# Side chain substitutions in a minibinder against a Sel1 repeat protein

The target was a Sel1 repeat family protein from Acidithiobacillus, and the surface covered by the binder ran across several helices and their connecting loops. It offered small alanine and cysteine side chains, a proline and exposed aromatic rings, with arginines at the edges. A 74-residue minibinder lay against it, mainly through its third and fourth helices.

Target sequence: MSSNLITKYSDTEIRGLLYQARKGDATALATLERRARAGHVNAQRYLGVYWFRTKEPERAVACWCAAFPHGCRWSRYYYGKALYLGRGIAQNRFWALRQWRLLSGHPSSVGRLARHALYLYATEITD

Starting binder sequence: MKKEVLEFLDKKMKKAEKKYPKKDVKVVREFLLNNPEVAENMYEQAKESKENGLPDNSLSLIGGLIKLNVGFDK

Computed backbone of the complex, before any changes:
Amino acid sequence: MSSNLITKYSDTEIRGLLYQARKGDATALATLERRARAGHVNAQRYLGVYWFRTKEPERAVACWCAAFPHGCRWSRYYYGKALYLGRGIAQNRFWALRQWRLLSGHPSSVGRLARHALYLYATEITD
Amino acid sequence: MKKEVLEFLDKKMKKAEKKYPKKDVKVVREFLLNNPEVAENMYEQAKESKENGLPDNSLSLIGGLIKLNVGFDK
């Protein structure tokens, strides 16, 4: 029987790994990748943040698409942003607005941010 | 997983094999089979995009998943 335990990693710890990976710490990046591969949703979210500003933004979109169906609202918001910009995925502003509309009813900071994005950008498409 | 989602995946895997090695596409197919919520989201994106005359982003997503797996398996 396996002795490996799935441990819940704090958001603060994963943000620390992201910070160190951005500074070039290869061990931090490898740890972040391993946790994302194991299915830890917060690791998937922040690994996506890592990849989005690199030359491989397709990895970022893949991370977020793995995360948001499991309830990560921030990953859905970032997926919408990638769609709107056409970064890491073919541009589709209509589908981007759809993602933000799915968030817009939620009383969280990400829901508020989605409502603000809809306010700013929905009129550009209808024009 | 619903039959229509499985049929959708089979079509997209065949299309992805035109661009990527079959080994890499097989890994992504297994990932999607083991993560049905991701597959269902991809299917709904494709279905609604087609109904609205918008681009289907499934191949781009498959490409991103392949890039993640290729780096991890070596």

Every structure and outcome here was computed, and none was tested in the laboratory. Each variant was built on the best design so far and compared with it. Substitutions always refer to the binder.

## Glu37 to Gly and Pro55 to Leu

The first variant combined Glu37 to Gly with Pro55 to Leu, and predicted binding worsened. Glu37, in the third helix, had rested against the target's Pro69, while the loop residue Pro55 only grazed the target's Gln91. The variant could not be placed reliably on the target. Glycine tends to loosen a helix and losing proline can loosen a loop, so either change may have been responsible. Both were dropped.

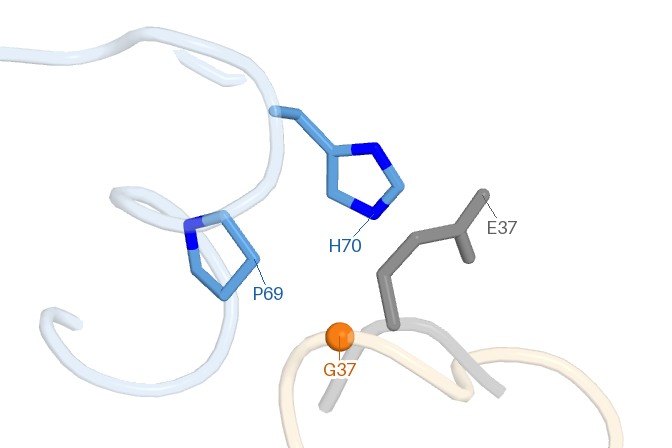
Glu37 to Gly near the target's Pro69 and His70, with the old side chain in gray, the new one in orange and target residues in blue. The close-ups each come from a single predicted structure, whose polar contacts are dashed; the discussion ignores those that don't recur across predictions.

## Leu65 to Ile

Leu65 to Ile seemed unfavorable to binding in the prediction. From the fourth helix, leucine had packed against the target's Ala62, but with isoleucine no dependable binding arrangement emerged. The two are the same size, which suggested a problem of shape, as isoleucine branches closer to the backbone. Leucine stayed.

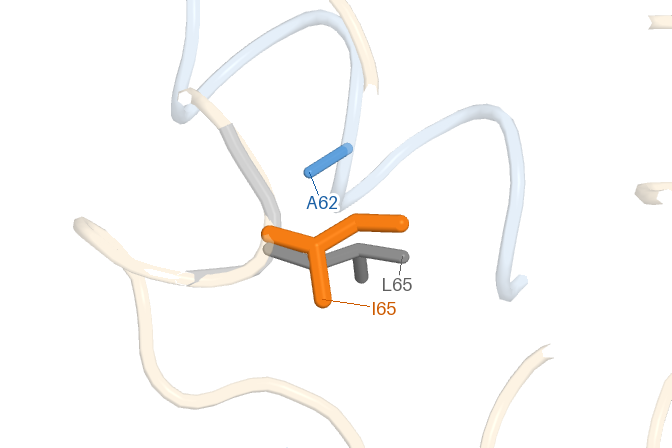
Leu65 to Ile beside the target's Ala62.

## Glu48 to Phe and Asn52 to Lys

Glu48 to Phe with Asn52 to Lys, both in the third helix, was predicted to make the binder more potent. Glu48 had touched the target's Trp95 and formed a salt bridge with its Arg98. Phenylalanine gave up that bridge but lay against both Phe94 and Trp95 of the target. Asn52 had brushed the target's Phe94, whereas lysine made no lasting contact. Aromatic packing was the likelier source of the gain, although neither substitution was tried alone. Both were carried forward.

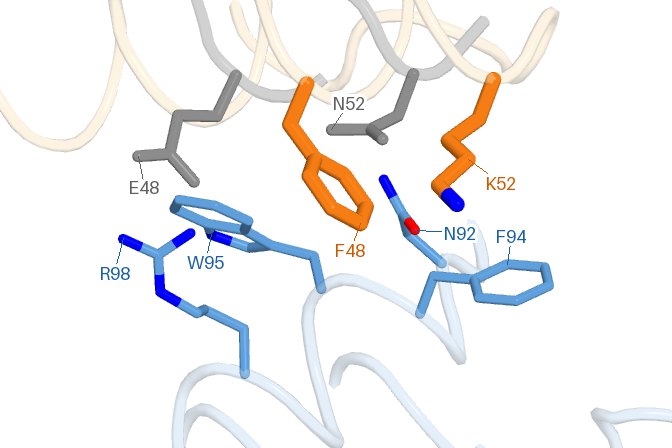
Glu48 to Phe and Asn52 to Lys, with the target's Asn92, Phe94, Trp95 and Arg98.

## Asn69 to Leu

The predicted effect of Asn69 to Leu was stronger binding. This fourth-helix position had lacked a stable contact, and now its backbone formed a hydrogen bond to the target's Arg37. Binder Leu68 traded the target's Ala62 for Ala36, binder Phe72 left the target's Arg37, and binder Lys67 approached the similarly charged Arg59 of the target. Leucine favors helices more than asparagine does, so it may have helped by settling this end of the helix. It was kept.

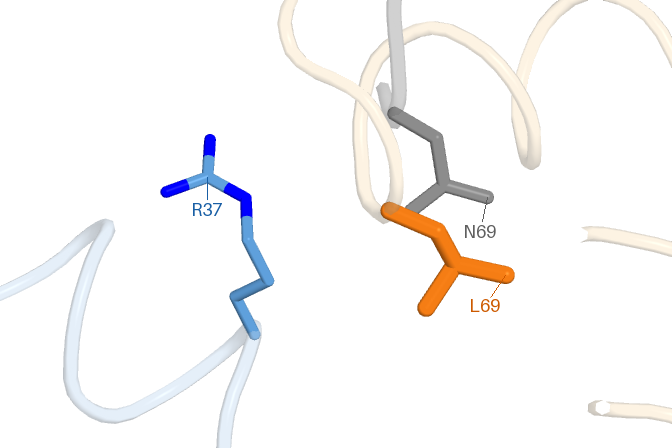
Asn69 to Leu near the target's Arg37.

## Leu68 to Tyr

In terms of predicted binding, Leu68 to Tyr was neither a gain nor a loss. Leucine had packed on the target's Ala36 and Cys63, with a backbone hydrogen bond to its Arg37. The larger tyrosine lay on the target's Ala62 and Cys63 instead. Elsewhere, binder Ser60 and Lys67 gained hydrogen bonds, while binder Asn35 lost one and Val38 and Pro55 lost packing. These exchanges apparently balanced out, and leucine was retained.

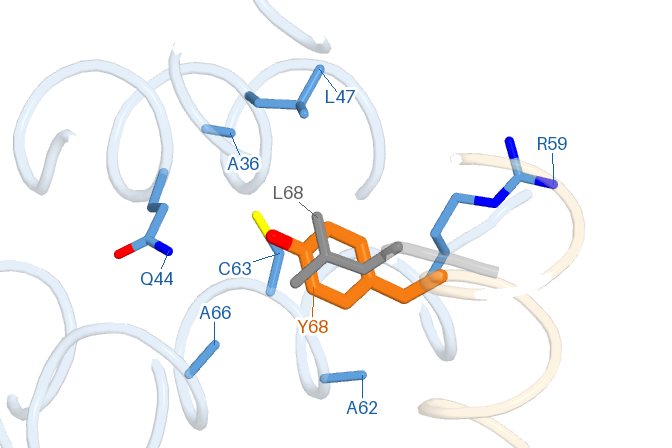
Leu68 to Tyr among target residues including Ala36, Ala62 and Cys63.

## Leu61 to Ile and Phe72 to Ile

Once Leu61 to Ile and Phe72 to Ile were introduced, the modelled interaction strengthened. Leu61, in the fourth helix, had covered the target's Ala62 and Cys65, whereas isoleucine covered its Cys65 and Ile89. Loop position 72 had no persistent contact before or after in this comparison. A better hydrophobic fit against the target's Ile89 was plausible, but the pairing left the credit uncertain. Both substitutions were adopted.

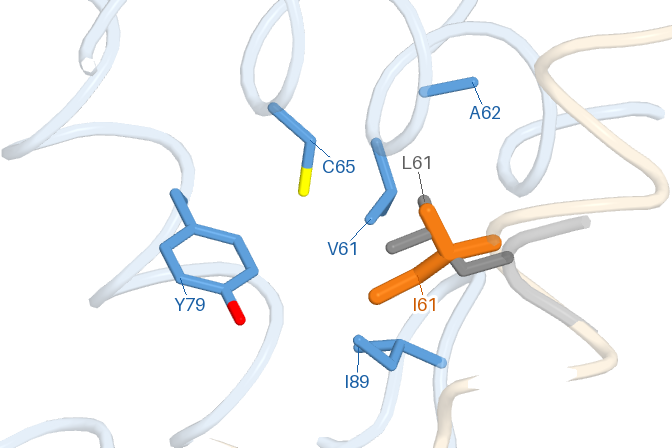
Leu61 to Ile with the target's Ala62, Cys65 and Ile89.

## Val38 to Trp and Pro55 to Gln

The next variant paired Val38 to Trp with Pro55 to Gln, and predicted binding fell sharply. Val38, in the third helix, had fitted against the target's Ala66 and Pro69, and Pro55 by now rested on the target's Ala90. The variant yielded no trustworthy complex. Tryptophan may have been too bulky for valine's place, though the loss of proline could also have mattered. Neither was kept.

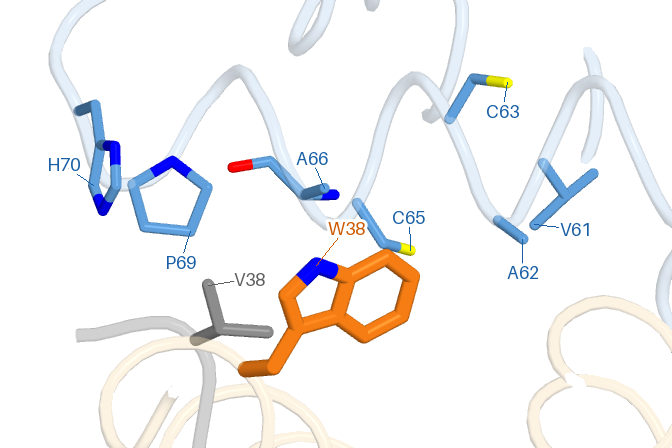
Val38 to Trp near the target's Ala66, Pro69 and His70.

## Gln45 to Lys

Gln45 to Lys appeared inconsequential for predicted binding. Both side chains reached from the third helix to the target's Trp95, probably because either carbon chain can lie along a ring. Binder Leu54 lost contact with the target's Phe94, and binder Ile61 with its Cys65, at no evident cost. Glutamine remained.

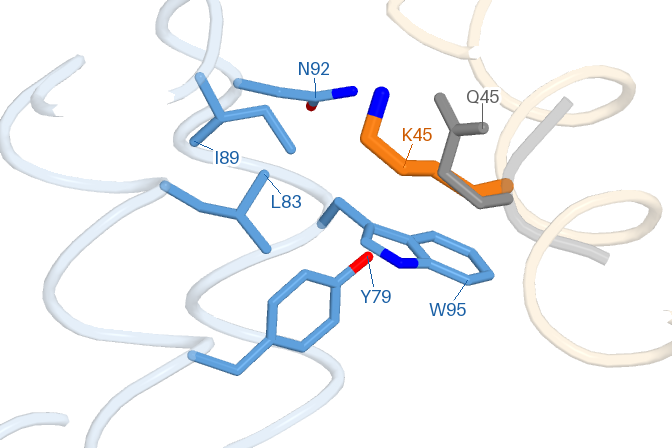
Gln45 to Lys with the target's Tyr79, Asn92 and Trp95.

## Pro55 to Lys and Ile61 to Lys

Pro55 to Lys with Ile61 to Lys was expected to make the binder far less potent. Lys55 still touched the target's Ala90. Lys61 kept the target's Cys65 but lost its Ile89, and formed a hydrogen bond to its Tyr79, as did binder Gln45. Binder Leu54 also parted from the target's Phe94. The new bonds may not have repaid the cost of a charge in a hydrophobic patch, but proline had again been removed too. The pair was discarded.

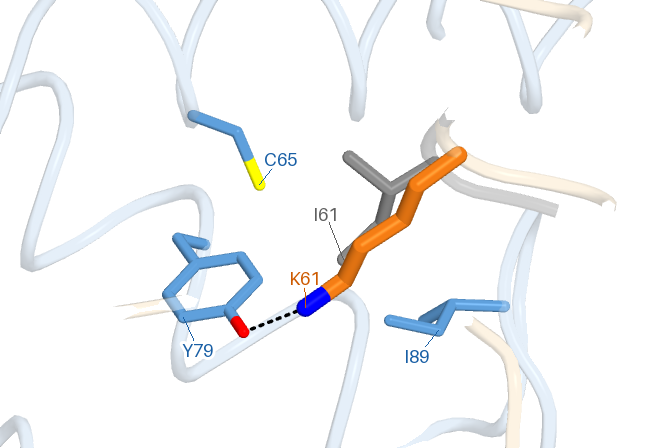
Ile61 to Lys with the target's Cys65, Tyr79 and Ile89.

## Leu69 to Ala and Lys74 to Tyr

The predicted effect of Leu69 to Ala with Lys74 to Tyr was much weaker binding. Leu69 had only skimmed the target's Arg37, and the terminal Lys74 its Arg59, yet the variant had no reliable position on the target. Such light contacts did not explain the loss, and neither substitution could be singled out. Both were dropped.

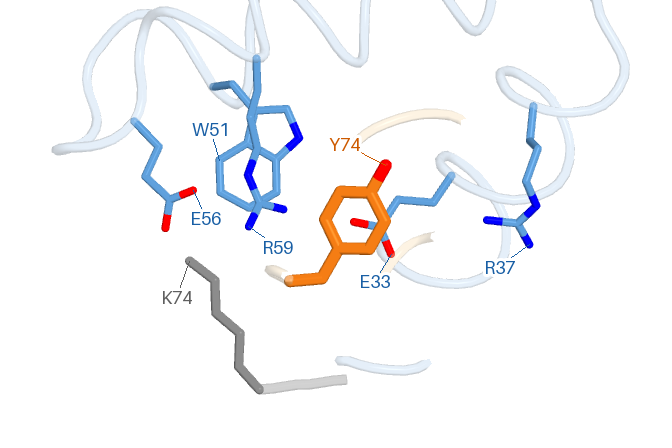
Lys74 to Tyr, laid onto the earlier design's pose, near the target's Arg37, Glu56 and Arg59.

## Asn57 to Asp

For computed binding, Asn57 to Asp was neither a step forward nor a step back. Both versions of this loop residue packed against the target's Ile89 and Ala90 and formed a hydrogen bond to the backbone of that alanine. Their similar shapes presumably made them interchangeable, although binder Leu54 lost touch with the target's Phe94. Asparagine stayed.

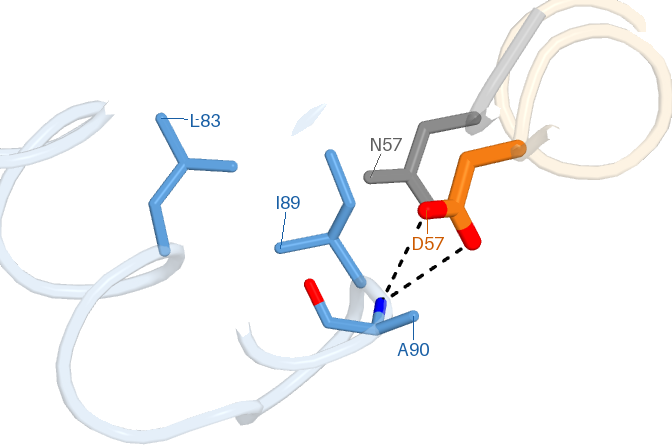
Asn57 to Asp beside the target's Ile89 and Ala90.

## Phe31 to Tyr

With Phe31 to Tyr in place, the predicted interaction grew stronger. At this stage either ring, projecting from the second helix, made only glancing contact with the target's Ala66. The contacts therefore did not reveal why the added hydroxyl helped. Tyrosine was carried forward.

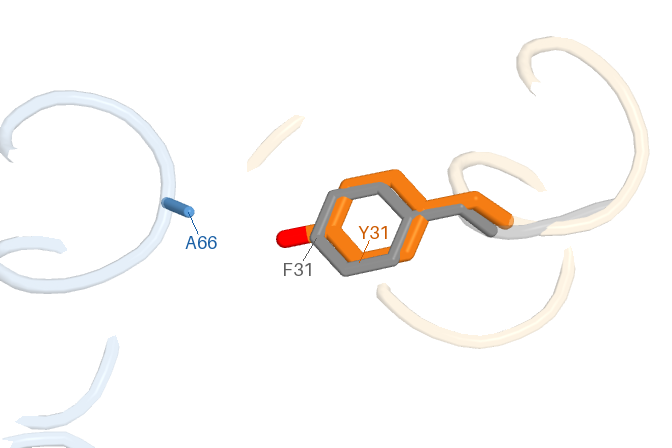
Phe31 to Tyr near the target's Ala66.

## Ser49 to Lys

Next came Ser49 to Lys, and predicted binding worsened greatly. Serine, in the third helix, had formed a hydrogen bond to the target's Asn92, whereas lysine merely leaned on it. Binder Ile61 also lost both Cys65 and Ile89 of the target. New hydrogen bonds from binder Gln45 and the Leu69 backbone did not compensate. The long side chain may have wedged the surfaces apart, and serine was retained.

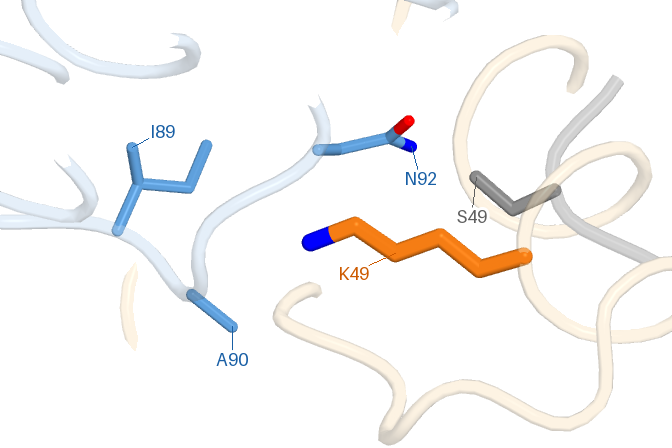
Ser49 to Lys with the target's Ile89, Ala90 and Asn92.

## Glu44 to Asp

Glu44 to Asp seemed to matter little to modelled binding. The shorter acid still reached the target's Trp95 from the third helix, suggesting that the extra length was unnecessary. Binder Ile72 lost a contact it had by then made with the target's Arg37. Glutamate stayed.

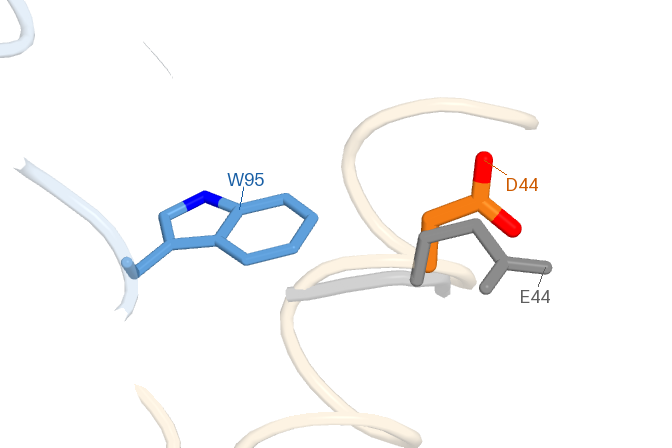
Glu44 to Asp beside the target's Trp95.

## Leu65 to Val

Leu65 to Val was predicted to leave the binder much less potent. Valine scarcely reached the target's Ala62, where leucine had packed, and binder Asn57 lost its packing on the target's Ala90. Like isoleucine, valine branches near the backbone, so both results suggested a need for leucine's shape and reach. Leucine was kept.

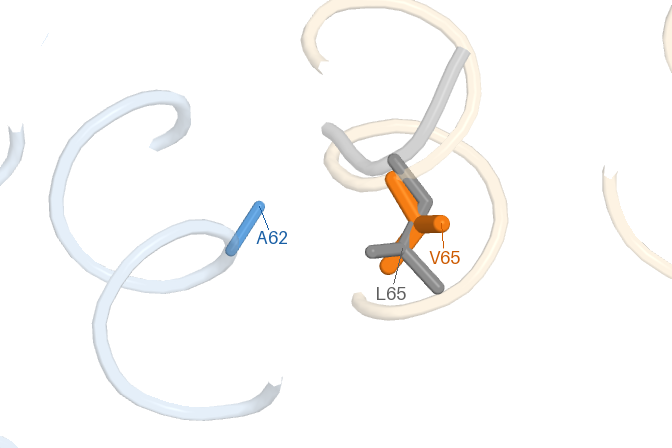
Leu65 to Val beside the target's Ala62.

## Glu44 to Phe

Glu44 to Phe was expected to make binding neither stronger nor weaker. The ring only brushed the target's Trp95, against which glutamate had packed, and binder Ile72 again left the target's Arg37. Together with the aspartate variant, this suggested a tolerant position that contributed little. Glutamate remained.

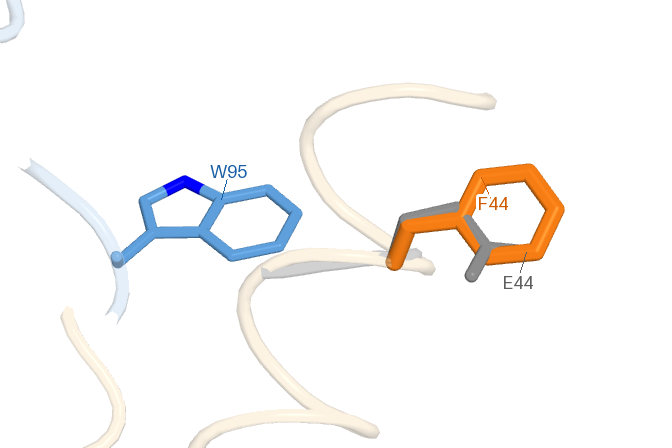
Glu44 to Phe beside the target's Trp95.

## Leu69 to Trp

In terms of predicted binding, Leu69 to Trp was a step backward. Like leucine, tryptophan only grazed the target's Arg37, but binder Leu68 lost its packing on the target's Ala36, and binder Asn57 on its Ala90. The bulky ring may have shifted the fourth helix without adding useful contact. Leucine stayed.

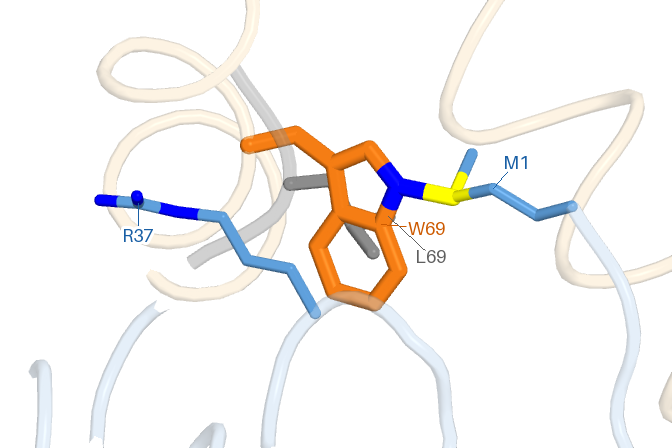
Leu69 to Trp near the target's Met1 and Arg37.

## The final design

The best design overall carried Phe31 to Tyr, Glu48 to Phe, Asn52 to Lys, Leu61 to Ile, Asn69 to Leu and Phe72 to Ile. It was predicted to bind far better than the starting design, and its interface was modelled with confidence.

Final binder sequence: MKKEVLEFLDKKMKKAEKKYPKKDVKVVREYLLNNPEVAENMYEQAKFSKEKGLPDNSLSIIGGLIKLLVGIDK

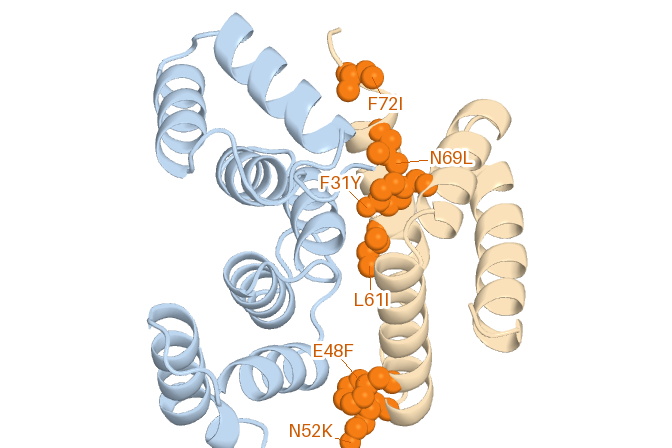
The final complex, with the target in pale blue, the binder in pale orange and side chains that differ from the start as orange spheres.

## What this target wanted from a binder

The predictions favored closely fitted hydrophobic side chains along the binder's fourth helix: Ile61 against the target's Cys65 and Ile89, Leu65 against its Ala62, and leucine or tyrosine at 68 against its Cys63. On the third helix, they favored aromatic Phe48 over the target's Phe94 and Trp95, and small, polar Ser49 bonded to its Asn92. Compact binder Val38 covered the target's Ala66 and Pro69, while asparagine or aspartate at 57 held the backbone of its Ala90. Binder Leu69 and Tyr31 were preferred despite little direct contact, and positions 44 and 45 tolerated the changes tried.

The predictions argued against isoleucine or valine at binder position 65, lysine at 49 and tryptophan at 69. Glycine at 37, tryptophan at 38, lysine at 61, alanine at 69, tyrosine at 74 and any replacement of Pro55 were also suspect, although each appeared only alongside another substitution.